The target is a PE domain-containing protein from Mycobacterium sp. MFM001, and the stretch used here may be only one domain of it. The binder is a 68-residue minibinder that meets the target through two helices.

Target sequence: MAISTGQVSVGTTPTKLFTSGPAPISRALVYSSVAAFIGGSAVTSTTGLPIPATTLVEVPLTGAEDDAVYAVVGSGTATVSYFFVA

Starting design: SLEKERELERLEDEAFADIKREATGERDRRLAAEGPSEKVGRELAPMVGAKMQEKAPKYEAKMAAVMQ

Here is the predicted structure of the unmutated complex.
């Protein structure tokens, strides 16, 4: 049992935030400096789950093993922080 | 065991609530003092990340104790 946490610089191209690893996870906390959008590797600012700027969001995950979570912003860059238990 | 799984879930909930409370509190203080802006968002992000990193060892130790 371990905690995974980090910060990722996210631009207008989908950027990997984290991978669930071999064990599934059910949820993660995500925080972005500016509005961002979360999804899979093809995420866009129109298809992703919105993460409003400066709002800590608990994101439910499917629990599928080895899933990667990506983020993107509409313009510029964001600093995105994540925290989950795996 | 089921008891250990339930305790680990409570610790996860506790950690999430702790981080949510501190991040929301700091955001609310900054917005009251300075109003919303991209500058405030960019300054808050390192603080929230630092809180996540600061709190992780505490909750990992608690979870490890449950598993023993």
């Amino acid at each position: 049992m371990a905690i995974s946490t980090g910060q990722v610089s996210v631009g207008t191209t989908p950027t990997k935030l984290f991978t669930s690893g071999p064990a599934p996870i059910s949820r993660a906390l995500v925080y972005s400096s500016v509005a961002a959008f979360i999804g899979g590797s093809a995420v866009t600012s129109t298809t992703g789950l919105p993460i409003p700027a400066t709002t800590l969001v608990e994101v439910p995950l499917t629990g599928a093993e080895d899933d990667a979570v990506y983020a993107v912003v509409g313009s510029g860059t964001a600093t995105v922080s994540y925290f989950f238990v795996a | 065991s089921l008891e250990k799984e339930r305790e680990l879930e409570r610790l996860e909930d506790e950690a999430f609530a702790d981080i949510k409370r501190e991040a929301t509190g700091e955001r609310d203080r900054r917005l009251a003092a300075e109003g919303p802006s991209e500058k405030v968002g960019r300054e808050l992000a390192p603080m929230v990340g630092a809180k996540m990193q600061e709190k992780a060892p505490k909750y990992e130790a608690k979870m490890a104790a449950v598993m023993q």

The site on the target is mostly β-strand. Its greasy part is made of I3, L29, Y31, L56, Y82, F83 and V85, with M1 at the edge in a loop. Two charged target residues, R27 and E58, sit on the same face, and T5, Q7, S33, T54, T79 and S81 add a polar fringe. In the starting design, helix 1 of the binder laid F16 and I19 over the greasy part, while E12, D13 and K20 paired with the target's charges. Helix 2 ran alongside, with A45, V48, M52, A56, E60 and M63 all touching the target. Both the structures and the effects on binding described below came out of a structure prediction model, and none of them was measured at the bench.

The first step was the swap A15L, on helix 1. The binder's A15 was a small residue resting against the target's F83. Under A15L, the interface with the target was predicted to become weaker, so the starting design remained the best design so far. L15 kept F83 and added I3, but nearby binder residues shifted: A23 lost the target's L56 and M52 lost S81. The larger side chain was probably too bulky for a spot that suited alanine.

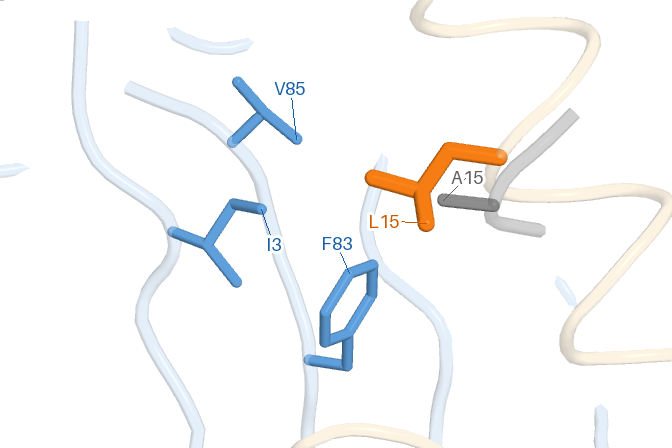
Close-up of A15L, with the old side chain in gray, the new one in orange and target residues I3, F83 and V85 in blue. Only one of the repeated predictions is pictured each time, with dashes for its possible hydrogen bonds; the discussion ignores those that don't recur across predictions.

Next came M63A, near the end of helix 2. M63 of the binder had covered two greasy target residues, M1 and V85. The M63A variant, modelled in complex with the target, was seemingly a weaker binder, and the swap was dropped. A63 still touched M1 but no longer reached V85, which fits the loss of a long, greasy side chain at the edge of the site.

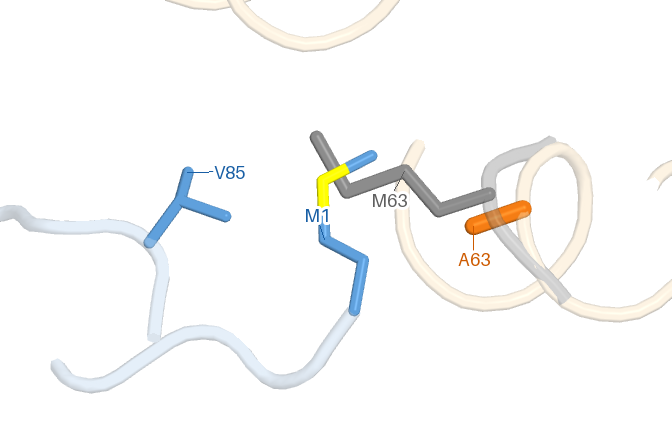
Close-up of M63A, with target residues M1 and V85 drawn.

The following step was F16I, in the middle of helix 1. The binder's F16 had the widest set of contacts in the design, touching R27, A28, L29, E58 and F83 of the target. Per the model, F16I probably lowered affinity for the target, and F16 was kept. I16 held on to R27, L29 and E58 but lost A28 and F83, and the neighboring E12 no longer packed against the target's R27. The likely reason is that isoleucine is smaller than phenylalanine and has no aromatic ring to set against F83.

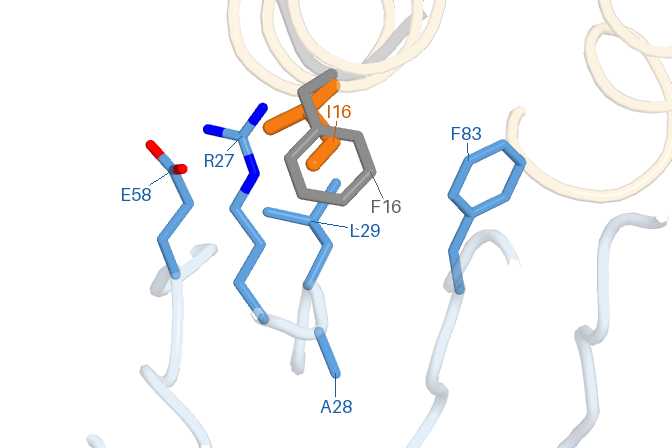
Close-up of F16I, with target residues R27, A28, L29, E58 and F83 drawn.

Two neighbors on helix 2 were then changed together, Y59I and E60F. The binder's Y59 only grazed the target's I3, while E60 packed against I3 and its side chain hydrogen-bonded to that residue's backbone. Under Y59I and E60F, the interface with the target was predicted to become weaker, and neither swap was carried forward. I59 now packed on I3 and F83, and F60 on M1 and I3, so greasy contact grew. The hydrogen bond to I3 was gone, however, and A15 lost F83. Losing that polar contact may have cost more than the new packing gained, though the pair can't be separated here.

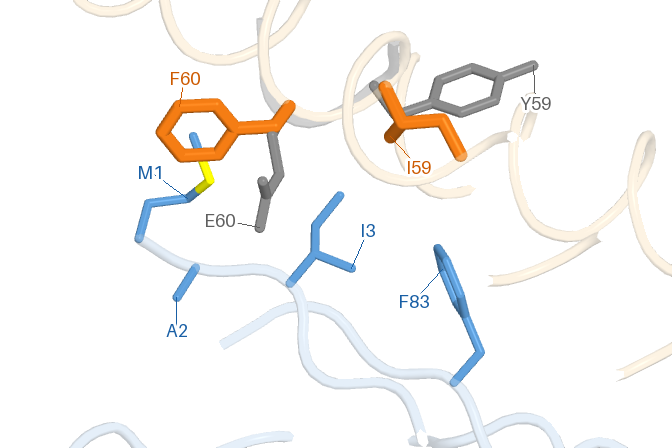
Close-up of Y59I and E60F, with target residues M1, A2, I3 and F83 drawn.

E60 was swapped again, this time alone, as E60I. The starting point was the same: packing on the target's I3 plus the side-chain hydrogen bond to its backbone. The E60I variant, modelled in complex with the target, was seemingly a weaker binder, so E60 stayed. I60 still packed on I3 but couldn't make the hydrogen bond, and the binder's A56 also lost its contact with I3. With no second swap to blurr the picture, the missing polar group is the likeliest cause.

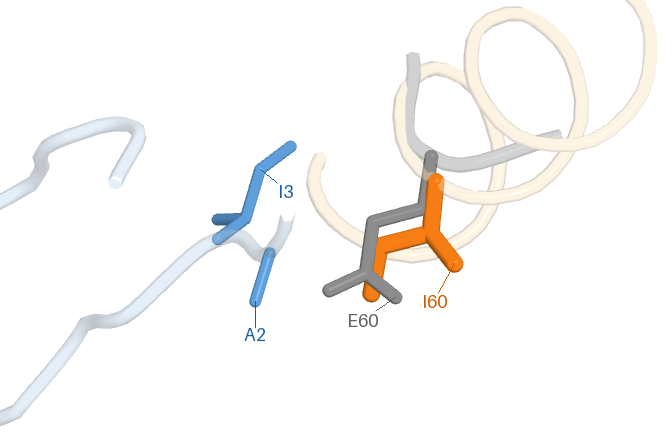
Close-up of E60I, with target residues A2 and I3 drawn.

The next step returned to helix 1 with E12Y and F16M together. The binder's E12 packed on R27 and V85 of the target and formed a salt bridge with R27, while F16 made the broad contacts described above. Per the model, E12Y with F16M probably lowered affinity for the target, and by a large margin; the best design so far was unchanged. Y12 kept both neighbors and hydrogen-bonded to their backbones, but it has no charge to offer R27. M16 lost A28 and F83, just as I16 had, and K20 lost its salt bridge with the target's E58. Losing charge pairs probably contributed, but the two swaps' shares are unknown.

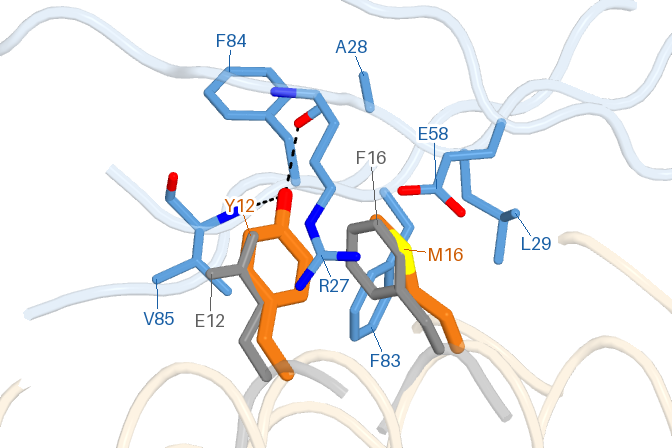
Close-up of E12Y and F16M, with target residues R27, A28, L29, E58, F83, F84 and V85 drawn.

A56V followed, on helix 2, where the binder's A56 packed on the target's I3. Under A56V, the interface with the target was predicted to become neither stronger nor weaker, and the swap was not kept. V56 packed on I3 as before. Around it, the binder's Q53 picked up T5, while A23 lost L56 and A45 lost Y31 and S33. Valine is only slightly larger than alanine and equally nonpolar, so a small effect is unsurprising.

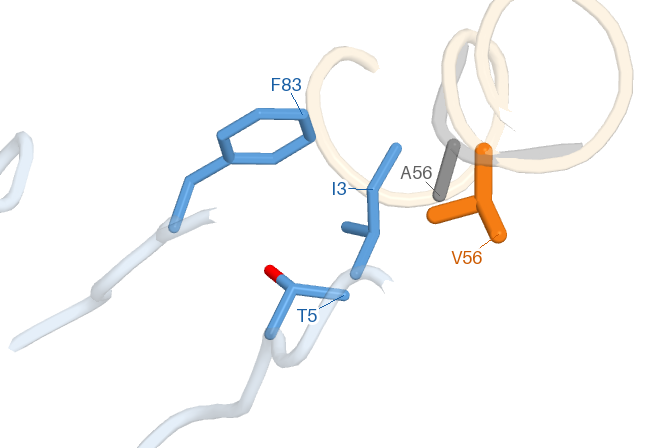
Close-up of A56V, with target residues I3, T5 and F83 drawn.

Then came A33K, at a helix 1 position with no steady contact with the target. The A33K variant, modelled in complex with the target, was seemingly no different as a binder, and alanine stayed. K33 made no steady contact either, so its added charge probably had nothing on the target to act on.

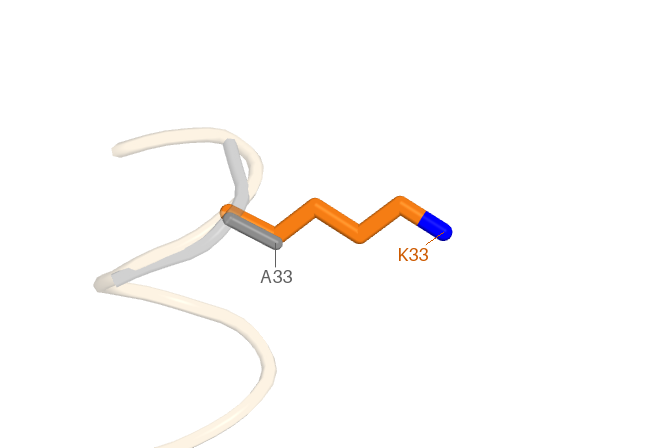
Close-up of A33K, with no target residue close enough to be drawn.

P36A and R42Q were tried together next. The binder's P36 sat in the loop between the helices and touched nothing on the target, while the side chain of R42, on helix 2, hydrogen-bonded to the backbone of T77. Per the model, P36A with R42Q probably did not alter affinity for the target, and neither swap was carried forward. A36 stayed clear of the target. Q42 kept the bond to T77's backbone, added hydrogen bonds to S33 and T79, and packed on S33. The contacts don't explain why these extra bonds brought no predicted gain.

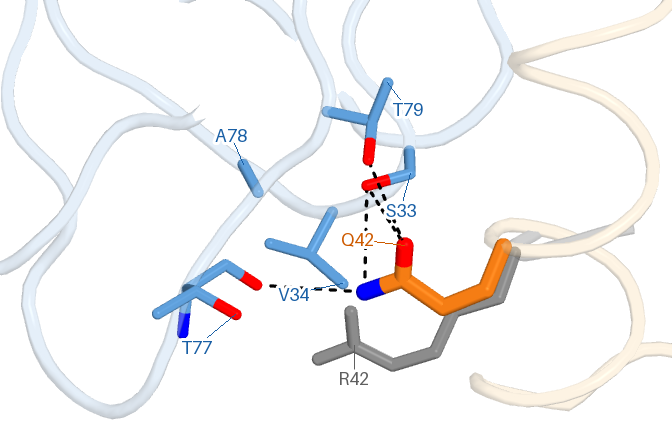
Close-up of R42Q, with target residues S33, V34, T77, A78 and T79 drawn.

The next pair was F16L and V48G, one swap on each helix. F16 had its usual broad contacts, and the binder's V48 packed on the target's Y31. Under F16L and V48G, the interface with the target was predicted to become much weaker, and the best design so far stood. The model did not settle on a reliable placement for this variant, so there are no new contacts to read. Both swaps removed greasy bulk from the interface, which may be why, but the result can't be pinned on either one.

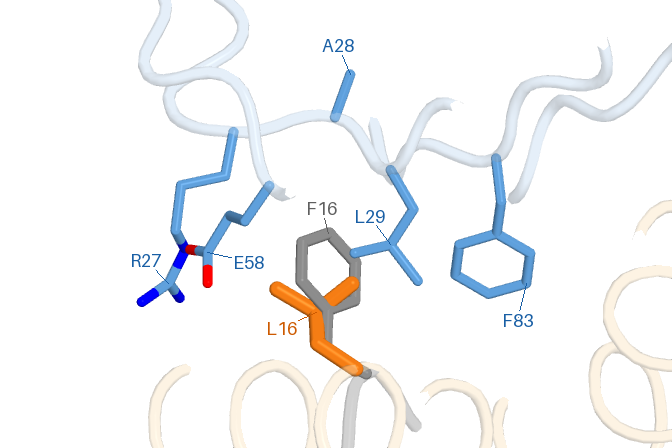
Close-up of F16L, with target residues R27, A28, L29, E58 and F83 drawn.

L44F came next, early in helix 2, where the binder's L44 packed on the target's T54. The L44F variant, modelled in complex with the target, was seemingly a weaker binder, and leucine was kept. F44 lost T54 and made only a glancing contact with Y31. The bulkier ring probably did not fit well in leucine's place.

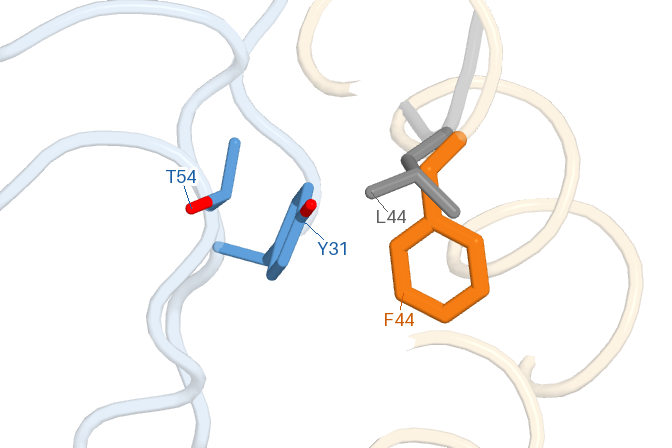
Close-up of L44F, with target residues Y31 and T54 drawn.

P57A changed a helix 2 residue that had no steady contact with the target. Per the model, P57A probably boosted affinity for the target, and it was carried forward into the best design so far. A57 touched nothing either. Elsewhere, G41's backbone gained a hydrogen bond to the target's Y31 and M63 gained I3, while A23 lost L56 and A45 lost Y31 and S33. Proline fits poorly inside a helix and alanine fits well, so the gain may have come from a better-formed helix 2.

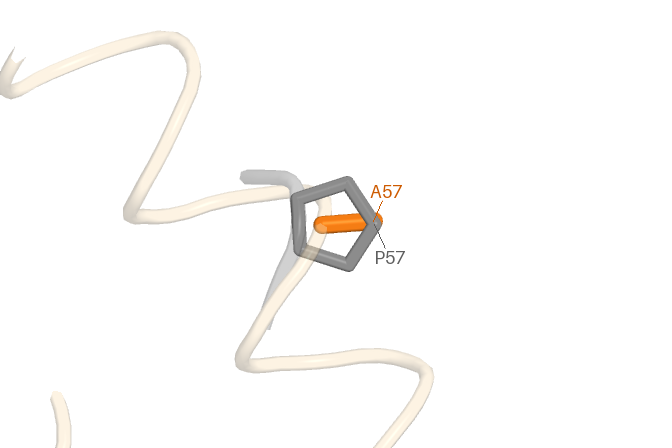
Close-up of P57A, with no target residue close enough to be drawn.

With P57A in place, the next step was P46D, near the start of helix 2. The binder's P46 came close to the target's Q7 without really packing on it. Under P46D, the interface with the target was predicted to become stronger, and this swap too was carried forward. D46 itself made only light contact with Q7 and T79. Nearby, R42 gained a hydrogen bond to T79, A45 regained Y31 and I19 reached L56, while K20 lost L29 and G41 lost its bond to Y31. A polar side chain probably suits the polar Q7 and T79 better than proline does.

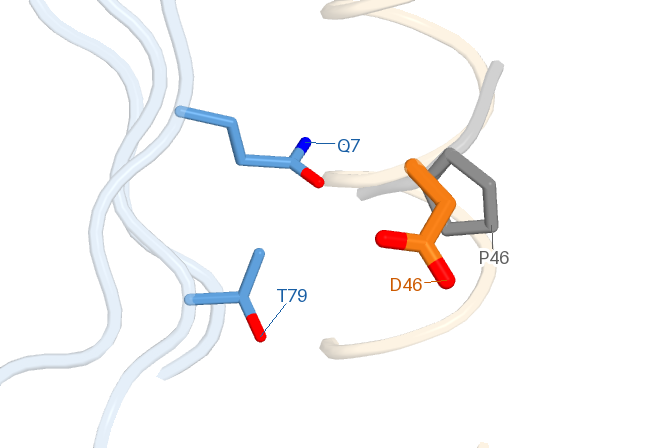
Close-up of P46D, with target residues Q7 and T79 drawn.

R42K and M52K were then tried together on helix 2. In the best design so far, the binder's R42 hydrogen-bonded to the target's T79, and M52 packed on S81, Y82 and F83. The variant with R42K and M52K, modelled in complex with the target, was seemingly a much weaker binder, and both swaps were dropped. K42 only brushed S33 and T79. K52 still packed on the same three residues and hydrogen-bonded to T5 and the backbone of G6, but A45's backbone lost its bonds to Q7 and S81. A charge placed against Y82 and F83 may be part of the reason, though the two swaps were not tested apart.

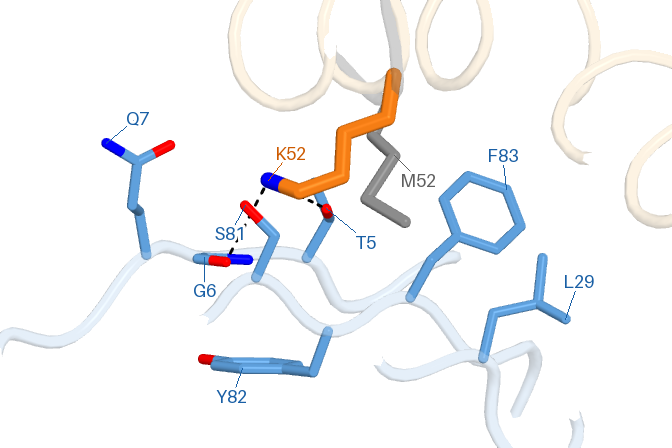
Close-up of M52K, with target residues T5, G6, Q7, L29, S81, Y82 and F83 drawn.

M52 was next swapped alone, as M52L, starting from the same packing on S81, Y82 and F83. Per the model, M52L probably did not alter affinity for the target, and methionine stayed. L52 packed only on F83, and A45's backbone lost its bond to S81, while K20 regained L29. Leucine is also greasy and similar in size, which probably kept the change small.

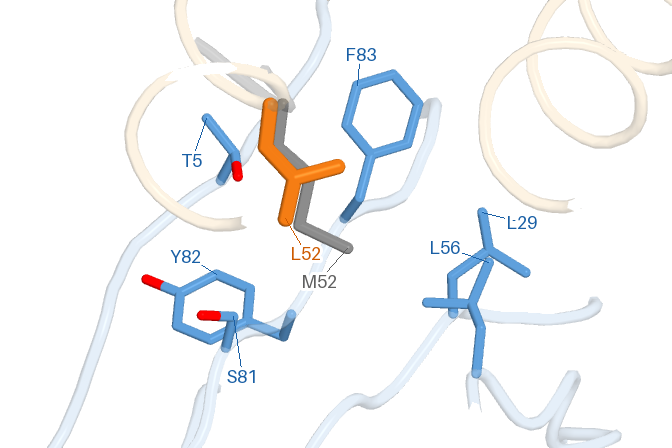
Close-up of M52L, with target residues T5, L29, L56, S81, Y82 and F83 drawn.

R27I and G49L formed the last step. The binder's own R27, on helix 1, packed on the target's T54 and hydrogen-bonded to its backbone, while G49, on helix 2, only grazed Q7 and S81. Under R27I and G49L, the interface with the target was predicted to become stronger, and both swaps were carried forward. I27 moved its contact to the target's Y31, and L49 packed on G6 and Q7. D46 now hydrogen-bonded to Q7, though R42 lost T79. Extra greasy contact is a plausible reason, but the credit can't be divided between the two.

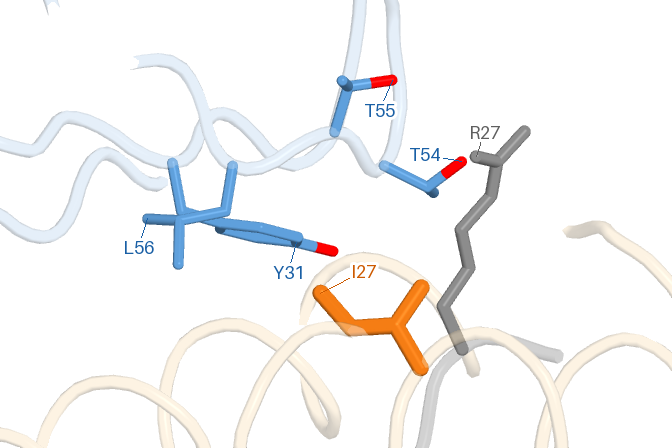
Close-up of R27I, with target residues Y31, T54, T55 and L56 drawn.

That last variant was the best overall. It carried R27I, P46D, G49L and P57A, and was predicted to bind far better than the starting design. Whether it really binds is unknown.

Final design: SLEKERELERLEDEAFADIKREATGEIDRRLAAEGPSEKVGRELADMVLAKMQEKAAKYEAKMAAVMQ

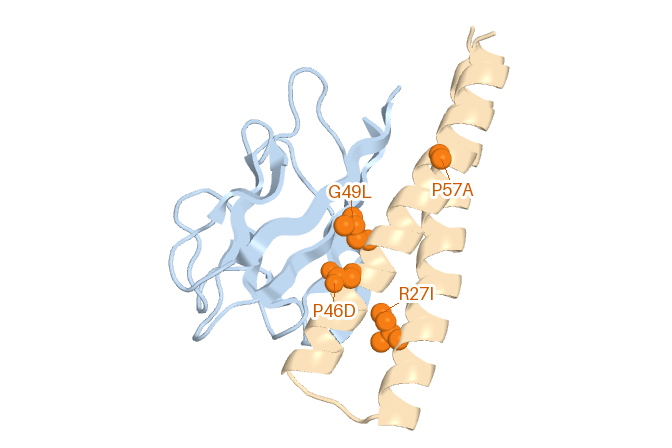
The whole final complex, with the target in pale blue, the binder in pale orange and the side chains that differ from the start shown as orange spheres.

Taken together, the predictions favor a binder that covers the target's greasy strand face and answers its few charges. On helix 1, position 16 wants a phenylalanine, since isoleucine alone was predicted to be worse and the pairs containing methionine or leucine much worse. E12 and D13 are best left acidic to face the target's R27, and K20 basic to face E58, although E12 was tested only alongside another swap and the other two not at all. Position 15 favors a small residue.

On helix 2, position 60 wants a side chain that can hydrogen-bond to the backbone of I3, and greasy replacements did not make up for its loss. M63 should stay long and greasy to cover M1 and V85. Position 52 tolerates methionine or leucine, while lysine there is suspect. Position 44 favors leucine over phenylalanine. An acidic residue at 46 suits the polar patch around Q7 and T79, and greasy residues at 27 and 49 look useful as a pair.

The predictions also favor removing a proline from within helix 2 at position 57, even though it never touched the target. The things to avoid are trimming the greasy core, giving up polar partners for more grease, and counting new contacts as proof of a gain, since several variants added contacts and were still predicted to be no better or worse.